A histidine in a loop, just past a helix bearing a glutamate and just ahead of a hydrophobic run of isoleucines and a proline, was the landmark of our site. It belonged to a DUF4406 domain-containing protein from Erysipelotrichales, and the binder was an antibody Fv. Every structure and outcome here was predicted by a model, and none was checked by experiment.

Here was the target: MKVYISQPYAFKSDEEIVKVREDIIKQLHAYLKDVEVLDSVIQKEQTFGLKQLSQSILVLSDADAIIFAPGWEKSRGCRIEHTIAEEFHIPIINLQKKD

And here was the starting design: VH: EVQLVQSGAEVKKPGSSVKVSCKASGYIFSQYSMSWVRQAPGQGLEWMGEIFISKGMAYYAQKFQGRVTITADESTSTAYMELSSLRSEDTAVYYCARPESSGSRYFAYWGQGTLVTVSS VL: NFMLTQPHSVSESPGKTVTISCTRSSGSIDDENVQWYQQRPGSAPTTVIYRGSKRPSGVPDRFSGSIDSSSNSASLTISGLKTEDEADYYCQSQHDFSLEVVFGGGTKLTVL

This is the structural model for those sequences.
């Protein structure tokens, strides 16, 4: 199963981005068999370009399922990817909700 | 109008297999997933698995892993559920159900159900 | 992962209000991950609530859904009870980090 991780990058350190990603990957492997996590285009800059979004969509188009990291609702790129998942019927794996 | 029409009731012997069909109409079949849900007499609903038709990917409840096979034929807009090594406790009504979106698992449309009876 | 626990049965008189609970056994309940289905005898289920509180077109507004984070539960509330509301009711969610779907055990509503 190929899984795409939709994650906000704006105003986050490299360490924070990597830790959130690694935590999600660890849990996916704990719960699911034969998971391949697709490489995400990591965008360091707060400027989100349409060209960078198109590269993310190309990666997402290979996904069997998508998971949204915490705070995705506040990220324009993640909201666009969520709309794509809904309109193109890409299964969404739930993240464990924090209290 | 979305419709899901299932194959007729079946009587099976223990140890055999059953294959139930679900013919879809009124939408683009490959764009949506199809789930299978069963209900034993006097019991609750039990999710068995789902096929994501455009990907050809099926995902099964852990309880049924190894006994259930879910497939689809895009040319006939028909989904299939095959359950093997049947036992008396597999006696149930089997439903196909389509989500409103594959992401939400909100099962907006249901087939009429297929009674499968397993008796010796 | 988790279980959804419902009362086995509830009963109430026509015109009154009933609430059916759905308690999640572990992890926090998520309103985006709760659906409710009605099943009349001999019929397939139909959706009455999705995403915790939303009604499909054609479902009367006397059906409402809510989440209580403190009890880690969802509730289906039916006001102005009618005899046609007599049915089995199921809550449903998706397991965390999974595509697997889970149903509650079901609640038989009797309208006396």
């Amino acid at each position: 199963m190929k899984v795409y991780i939709s994650q906000p990058y704006a105003f986050k350190s490299d360490e924070e981005i990597v830790k959130v990603r690694e935590d999600i990957i660890k849990q996916l492997h704990a719960y699911l068999k034969d998971v391949e996590v697709l490489d995400s285009v990591i965008q360091k800059e707060q400027t989100f370009g349409l060209k960078q979004l198109s590269q993310s969509i190309l990666v997402l188009s290979d996904a069997d399922a998508i998971i949204f990291a915490p705070g995705w609702e506040k990220s324009r790129g993640c909201r666009i990817e969520h709309t794509i998942a809904e309109e193109f019927h890409i299964p969404i794996i739930n993240l464990q909700k924090k209290d | 109008e979305v419709q899901l029409v299932q194959s007729g009731a079946e009587v099976k012997k223990p140890g055999s297999s059953v294959k139930v069909s679900c013919k879809a109409s009124g939408y683009i079949f490959s764009q949506y997933s199809m789930s299978w849900v069963r209900q034993a007499p006097g019991q609750g609903l039990e999710w068995m698995g789902e096929i994501f038709i455009s990907k050809g990917m099926a995902y099964y409840a852990q309880k049924f892993q190894g006994r259930v096979t879910i497939t689809a034929d895009e040319s006939t807009s028909t989904a299939y559920m095959e359950l093997s090594s049947l036992r008396s406790e597999d006696t149930a009504v089997y439903y196909c159900a389509r989500p409103e979106s594959s992401g939400s698992r909100y099962f907006a449309y249901w087939g009429q159900g297929t009674l499968v009876t397993v008796s010796s | 992962n988790f279980m959804l626990t419902q009362p086995h049965s509830v009963s109430e008189s026509p015109g009154k209000t009933v609430t059916i609970s759905c308690t999640r056994s572990s992890g926090s309940i998520d309103d985006e991950n709760v659906q409710w289905y009605q099943q009349r005898p001999g019929s397939a289920p139909t959706t009455v609530i999705y995403r915790g509180s939303k009604r499909p077109s054609g479902v009367p507004d006397r059906f409402s859904g809510s989440i209580d984070s403190s009890s880690n539960s969802a509730s289906l509330t039916i006001s102005g009870l009618k005899t046609e509301d007599e049915a089995d009711y199921y809550c449903q969610s998706q397991h965390d980090f999974s595509l697997e779907v889970v149903f509650g055990g079901g609640t038989k509503l009797t309208v006396l």

Numbering ran sequentially along each chain, without any antibody scheme. I'll mark binder residues as heavy or light, so any other residue, like that histidine, His89, is the target's. Each trial was built on and compared with the baseline, the best design up to that point.

## Trial 1: Heavy 32

Heavy Y32W, in CDR-H1, ranked far higher and became the baseline. The tyrosine had rested against His89, and so did the tryptophan, whose larger ring may have covered the histidine better. Nearby, heavy Ser101 and the backbone of heavy Ser102 gained hydrogen bonds to Glu86, so some of the benefit may have come through CDR-H3.

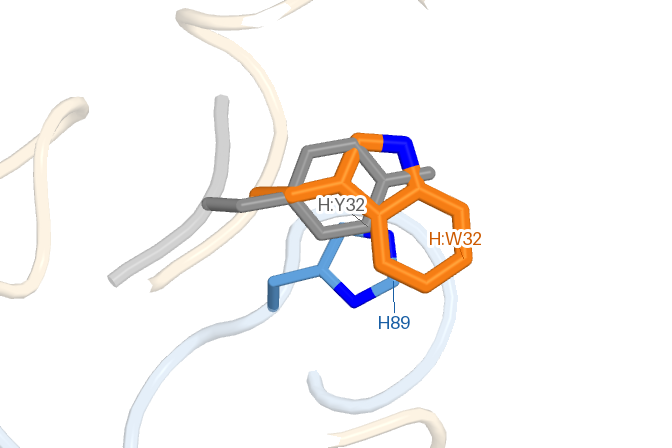
Heavy Y32W beside His89, with the old side chain in gray, the new one in orange and the target in blue. Here and below, any dashes link polar atoms that lie close in one sampled model; a bond that most other predictions lack is treated as absent in the text.

## Trial 2: Heavy 52, light 96 and 98

Heavy F52I with light D96N/S98N ranked about level, so the baseline stayed. In CDR-H2, isoleucine kept the phenylalanine's contact with Pro91. In CDR-L3, light Asn96 added a hydrogen bond to the Leu95 backbone, and light Asn98 settled against Tyr31 and Leu32. But heavy Lys55 lost its bond to the Ala63 backbone, and perhaps gains and losses cancelled.

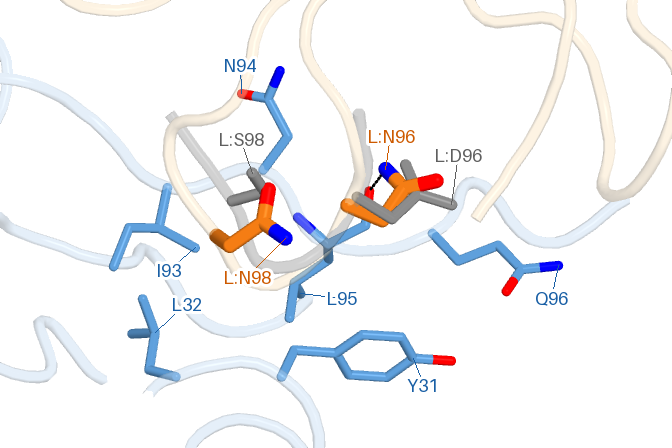
Light D96N/S98N near the target's Tyr31, Leu32, Leu95 and Gln96.

## Trial 3: Heavy 100

Heavy E100T, in CDR-H3, was predicted to be damaging and was dropped. The glutamate had only grazed His89, and threonine made no lasting contact. Yet the backbones of heavy Ser102 and heavy Gly103 lost their hydrogen bonds to Glu86, which suggested that the glutamate had helped position its own loop.

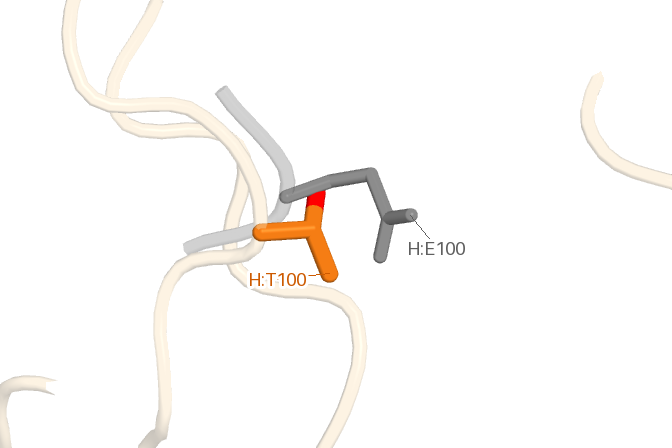
Heavy E100T, with no target residue near enough to be drawn.

## Trial 4: Heavy 54, 101 and 102

With heavy S54R/S101G/S102R, the design ranked lower. Glycine removed the hydroxyl that had bonded to Glu86. Heavy Arg102 lay against Glu86 but lacked the serine's hydrogen bonds, while heavy Arg54 only brushed the target. Heavy Lys55 also traded its backbone partners, Ser61 and Ala63, for Asp62 and a salt bridge with Asp64. Added positive charge apparently did not make up for what was lost.

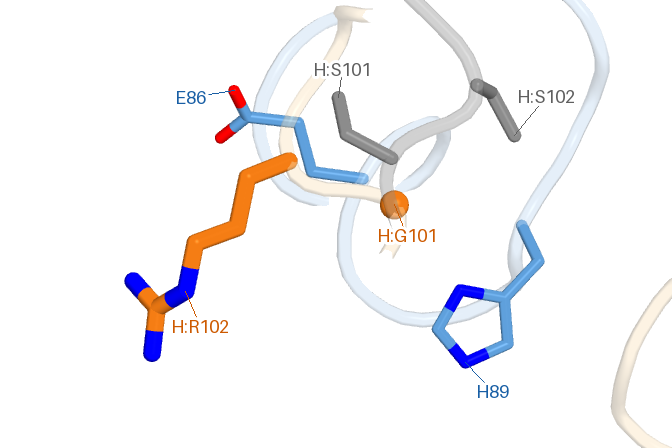
Heavy S101G/S102R near Glu86 and His89, with the old binder laid onto the new pose.

## Trial 5: Heavy 101 and 102, light 97

Heavy S101R/S102K with light F97T ranked far lower. The serines had bonded to Glu86, and the phenylalanine had lain against Gln27, Tyr31, Ile67 and Leu95. The variant could not be placed reliably on the target, so we had no new contacts to read and no way to divide the blame.

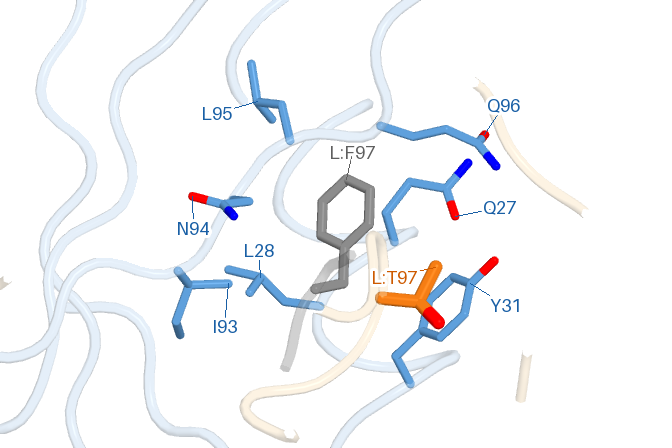
Light F97T near Gln27, Tyr31 and Leu95, with the variant laid onto the earlier design's pose.

## Trial 6: Light 99

Light L99Y, in CDR-L3, was predicted to be severely damaging. Leucine had nestled against Pro91 and Ile93, a natural hydrophobic match. With tyrosine, the arrangement of the complex was uncertain. My guess was that a larger, rigid ring with a polar tip did not fit there.

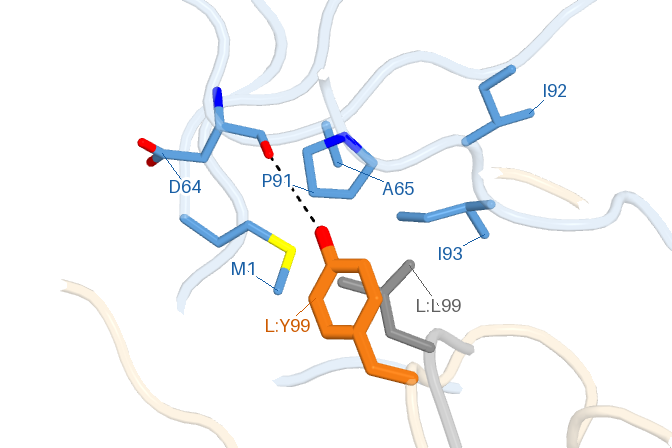
Light L99Y beside the target's Pro91, Ile92 and Ile93.

## Trial 7: Heavy 102 and 103

Heavy S102M/G103S ranked higher, and both mutations entered the baseline. Methionine gave up the serine's hydrogen bond to the Ile90 backbone, but lay along His89, Ile90 and Ile92 and kept the backbone bond to Glu86. Heavy Ser103 reached Glu86 through both side chain and backbone, where glycine could offer only backbone. Either mutation could have supplied the gain.

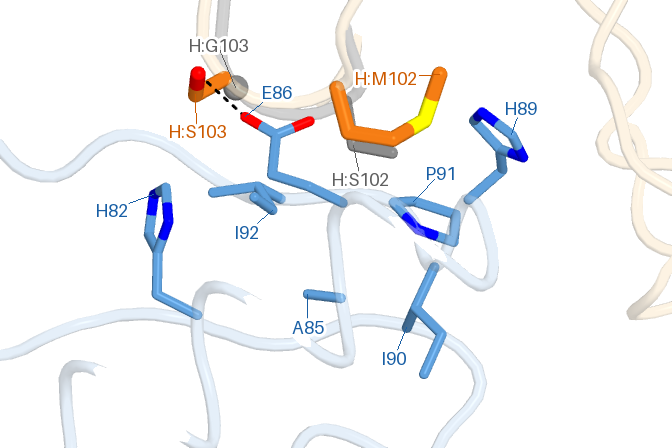
Heavy S102M/G103S with Glu86, His89, Ile90 and Ile92 of the target.

## Trial 8: Heavy 52 and 103, light 28

Combining heavy F52H/S103Y with light S28F sent the design far lower in the ranking. Heavy Tyr103 touched Ile92 but lost the serine's bonds to Glu86. Heavy His52 kept Pro91 and bonded to the His89 backbone, while light Phe28 spread over Lys97, Lys98 and Asp99. Those new contacts did not rescue it. Releasing Glu86 and putting a polar ring on Pro91 were both plausible costs.

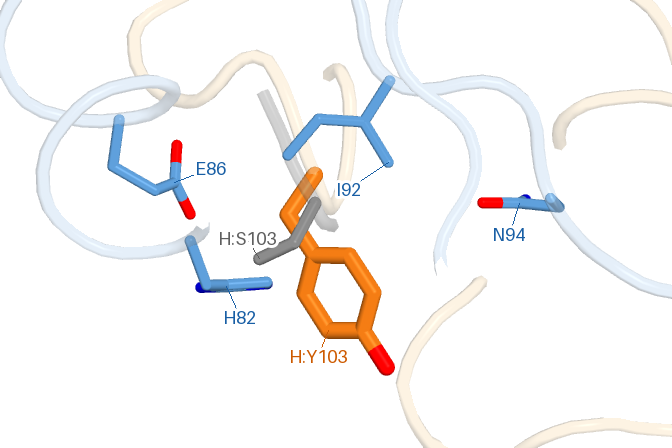
Heavy S103Y among the target's His82, Glu86, Ile92 and Asn94.

## Trial 9: Heavy 55, light 97

Heavy K55H with light F97P was predicted to be very damaging, and gave no trustworthy complex. The lysine had reached the backbones of Ser61 and Ala63, and light Phe97 had paired backbone to backbone with Asn94. Histidine's shorter reach or proline's missing amide hydrogen might have disrupted those bonds.

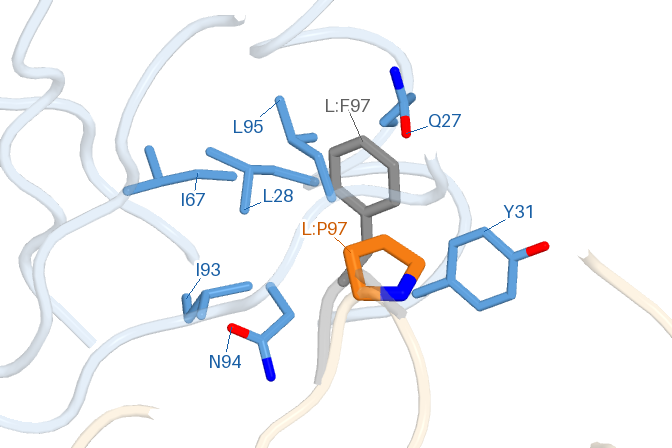
Light F97P near the target's Tyr31, Ile67 and Asn94.

## Trial 10: Heavy 30, light 97

Heavy S30D with light F97V was predicted to be tolerated, leaving the baseline unchanged. Heavy position 30 had no stable partner before or after. Valine gave up Ile67 and Leu95 but picked up Leu28, and it retained Gln27, Tyr31 and the backbone pairing with Asn94.

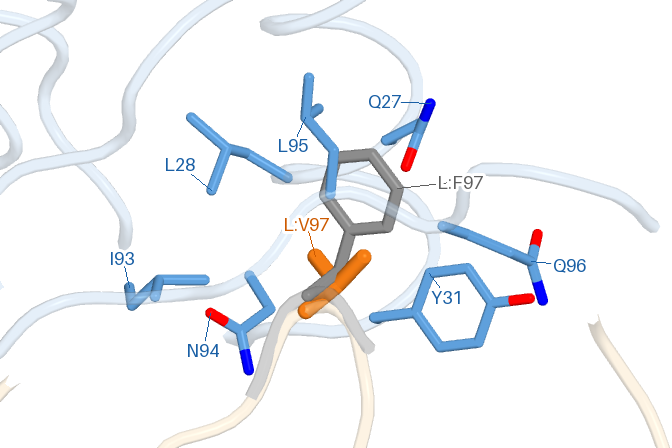
Light F97V facing the target's Gln27, Leu28 and Tyr31.

## Trial 11: Light 97

On its own, light F97V ranked about the same as the baseline and was not adopted. Again valine met Gln27, Leu28 and Tyr31 and held the backbone bond to Asn94. The aromatic ring therefore seemed dispensable when a smaller hydrophobic side chain could sit against that helix.

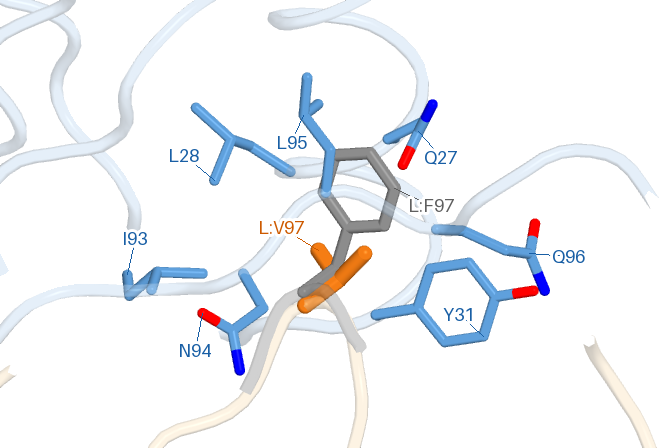
Light F97V with the target's Leu28, Tyr31, Asn94 and Gln96.

## Trial 12: Heavy 99 and 102, light 97

Heavy P99A/M102S with light F97V was predicted to be advantageous, and all three were carried forward. Back as serine, heavy 102 bonded to the backbones of Ala85 and Ile90. Light Val97 now also touched Ile93 and Leu95, and CDR-L1 gained contacts along the target's tail, from Lys97 to Asp99. Heavy Ala99, like the proline, had no steady contact, though it may have let CDR-H3 settle differently. Since valine alone had been neutral, the heavy mutations probably contributed, but their shares were not separated.

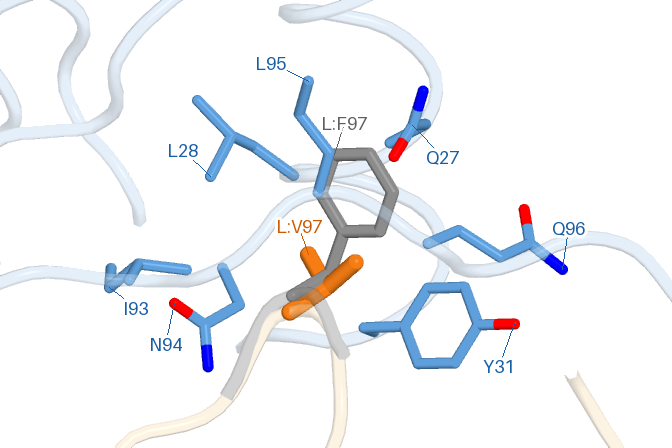
Light F97V amid the target's Gln27, Leu28, Tyr31, Ile93 and Leu95.

## Trial 13: Heavy 54, 100 and 102

The heavy S54N/E100H/S102R variant ranked far lower. Of the residues replaced, only heavy Ser102 had been closely engaged, with Ala85, Glu86, Ile90 and Ile92. Arginine may have been too bulky there, but no dependable structure emerged, and we had already seen that changing heavy Glu100 could hurt by itself.

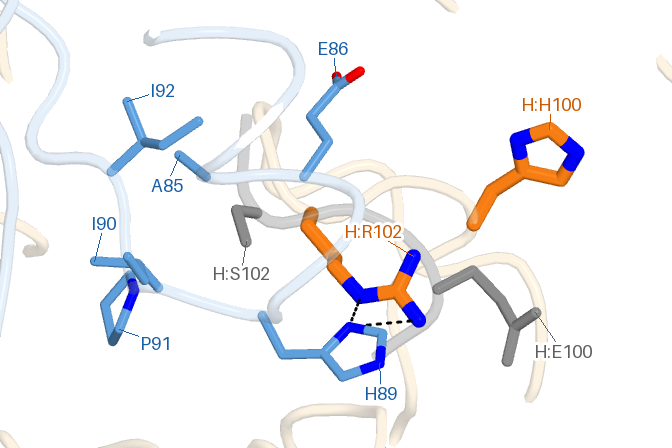
Heavy E100H/S102R near the target's Ala85, Glu86, His89 and Ile90.

## Trial 14: Heavy 102

Heavy S102P ranked lower and was set aside. Proline touched Glu86 and the whole stretch from His89 to Ile92, but with neither a hydroxyl nor an amide hydrogen it made none of the serine's hydrogen bonds. Heavy Ser103 lost its backbone bond to Glu86 too. Packing alone seemed a poor substitute here.

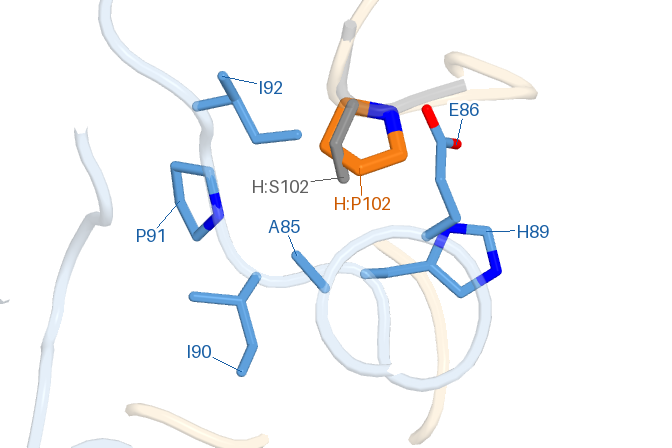
Heavy S102P beside Glu86 and the target's stretch from His89 to Ile92.

## Trial 15: Light 96

For light D96T, the prediction was severe damage. Aspartate had rested against Gln96 and Lys97 and bonded to the Lys97 backbone, whereas threonine merely touched Leu95 and Gln96. Light Arg24 also let go of Lys97, and light Gly27 of Asp99. Asparagine had been tolerated in an earlier combination, so threonine's branched shape may have mattered more than the lost charge.

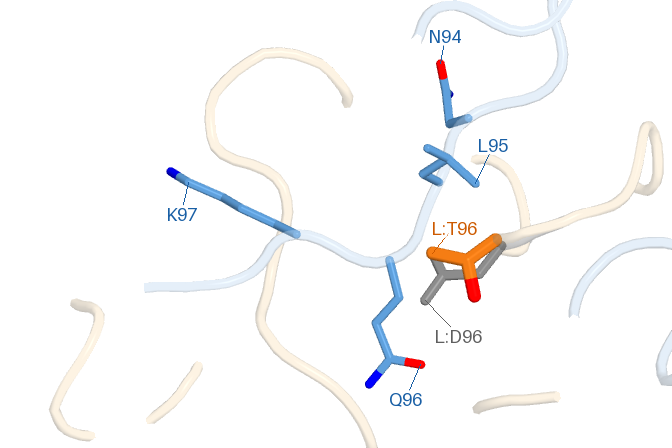
Light D96T alongside the target's Leu95, Gln96 and Lys97.

## Trial 16: Heavy 52

Heavy F52M ranked far below the baseline. Methionine still met Pro91 and added Asp64, while heavy Lys55 lost its bond to Ala63. The tolerated isoleucine variant had shown those same changes, so the contacts did not explain this result. Possibly a flexible side chain supported Pro91 less well than a stiffer one.

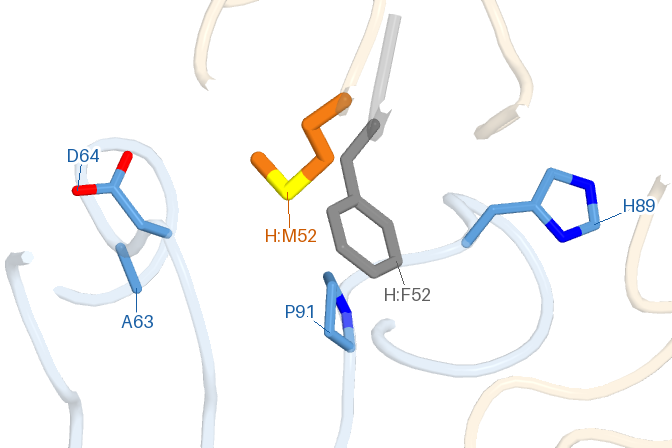
Heavy F52M near the target's Ala63, Asp64 and Pro91.

## Trial 17: Heavy 52 and 55, light 97

Together, heavy F52Q/K55R and light V97F were predicted to be strongly damaging. Glutamine stayed on Pro91, offering a polar group where a hydrophobic ring had been. Arginine exchanged the lysine's backbone bonds for one to Asp62 and a salt bridge with Asp64, but approached the like charge of Lys2. Light Phe97 regained Ile67 and kept Asn94, while CDR-L1 lost contacts with the tail.

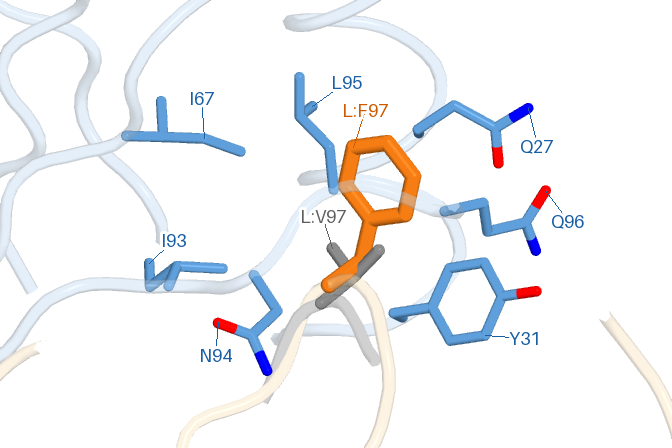
Light V97F with the target's Gln27, Tyr31, Ile67 and Asn94.

## Trial 18: Heavy 55

Heavy K55R alone was predicted to be tolerated, and the baseline kept its lysine. Arginine bonded to the same Ser61 and Ala63 backbones, leaning on Ile90 instead of Ala63, so either long, positive side chain seemed to serve. That shifted suspicion for the previous trial toward heavy F52Q, without proving it.

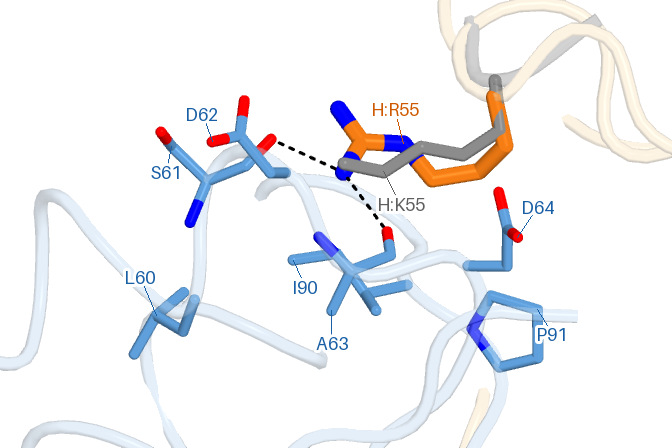
Heavy K55R near the target's Ser61, Ala63 and Ile90.

## What the predictions favored

The best design came from trial 12 and ranked far higher than the start. It carried heavy Y32W/P99A/G103S and light F97V, with heavy 102 back at serine, and its interface was modelled with confidence.

Its sequence was: VH: EVQLVQSGAEVKKPGSSVKVSCKASGYIFSQWSMSWVRQAPGQGLEWMGEIFISKGMAYYAQKFQGRVTITADESTSTAYMELSSLRSEDTAVYYCARAESSSSRYFAYWGQGTLVTVSS VL: NFMLTQPHSVSESPGKTVTISCTRSSGSIDDENVQWYQQRPGSAPTTVIYRGSKRPSGVPDRFSGSIDSSSNSASLTISGLKTEDEADYYCQSQHDVSLEVVFGGGTKLTVL

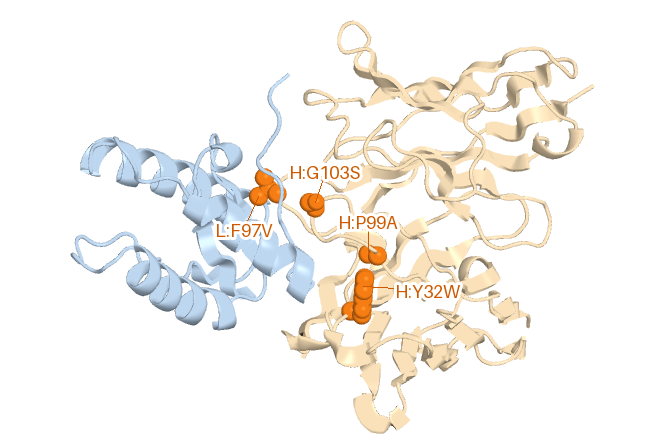
The whole final complex, with the target in pale blue, the binder in pale orange and side chains that differ from the start as orange spheres.

So what did this target want? On the heavy chain, the predictions favored tryptophan at 32 against His89, the clearest gain from a single mutation, and phenylalanine at 52 against Pro91, with isoleucine tolerated in combination. They favored lysine or arginine at heavy 55 to reach the Ser61 and Ala63 backbones. Around Glu86, they favored hydrogen bonds from serines at heavy 101 to 103, although methionine also fitted at 102, with alanine and glutamate just before them at 99 and 100.

On the light chain, they favored aspartate at 96 beside the target's tail and leucine at 99 over Pro91 and Ile93. Light 97 could be valine or phenylalanine, a hydrophobic side chain against Tyr31 with its backbone paired to Asn94.

The single mutations to avoid were heavy F52M, E100T and S102P, and light D96T and L99Y. Arginine, lysine or tyrosine within heavy 101 to 103 appeared only in combinations that ranked lower. Above all, the predictions favored keeping the hydrogen bonds to Glu86 and the target's backbone, beside well-fitted hydrophobic side chains on His89 and Pro91.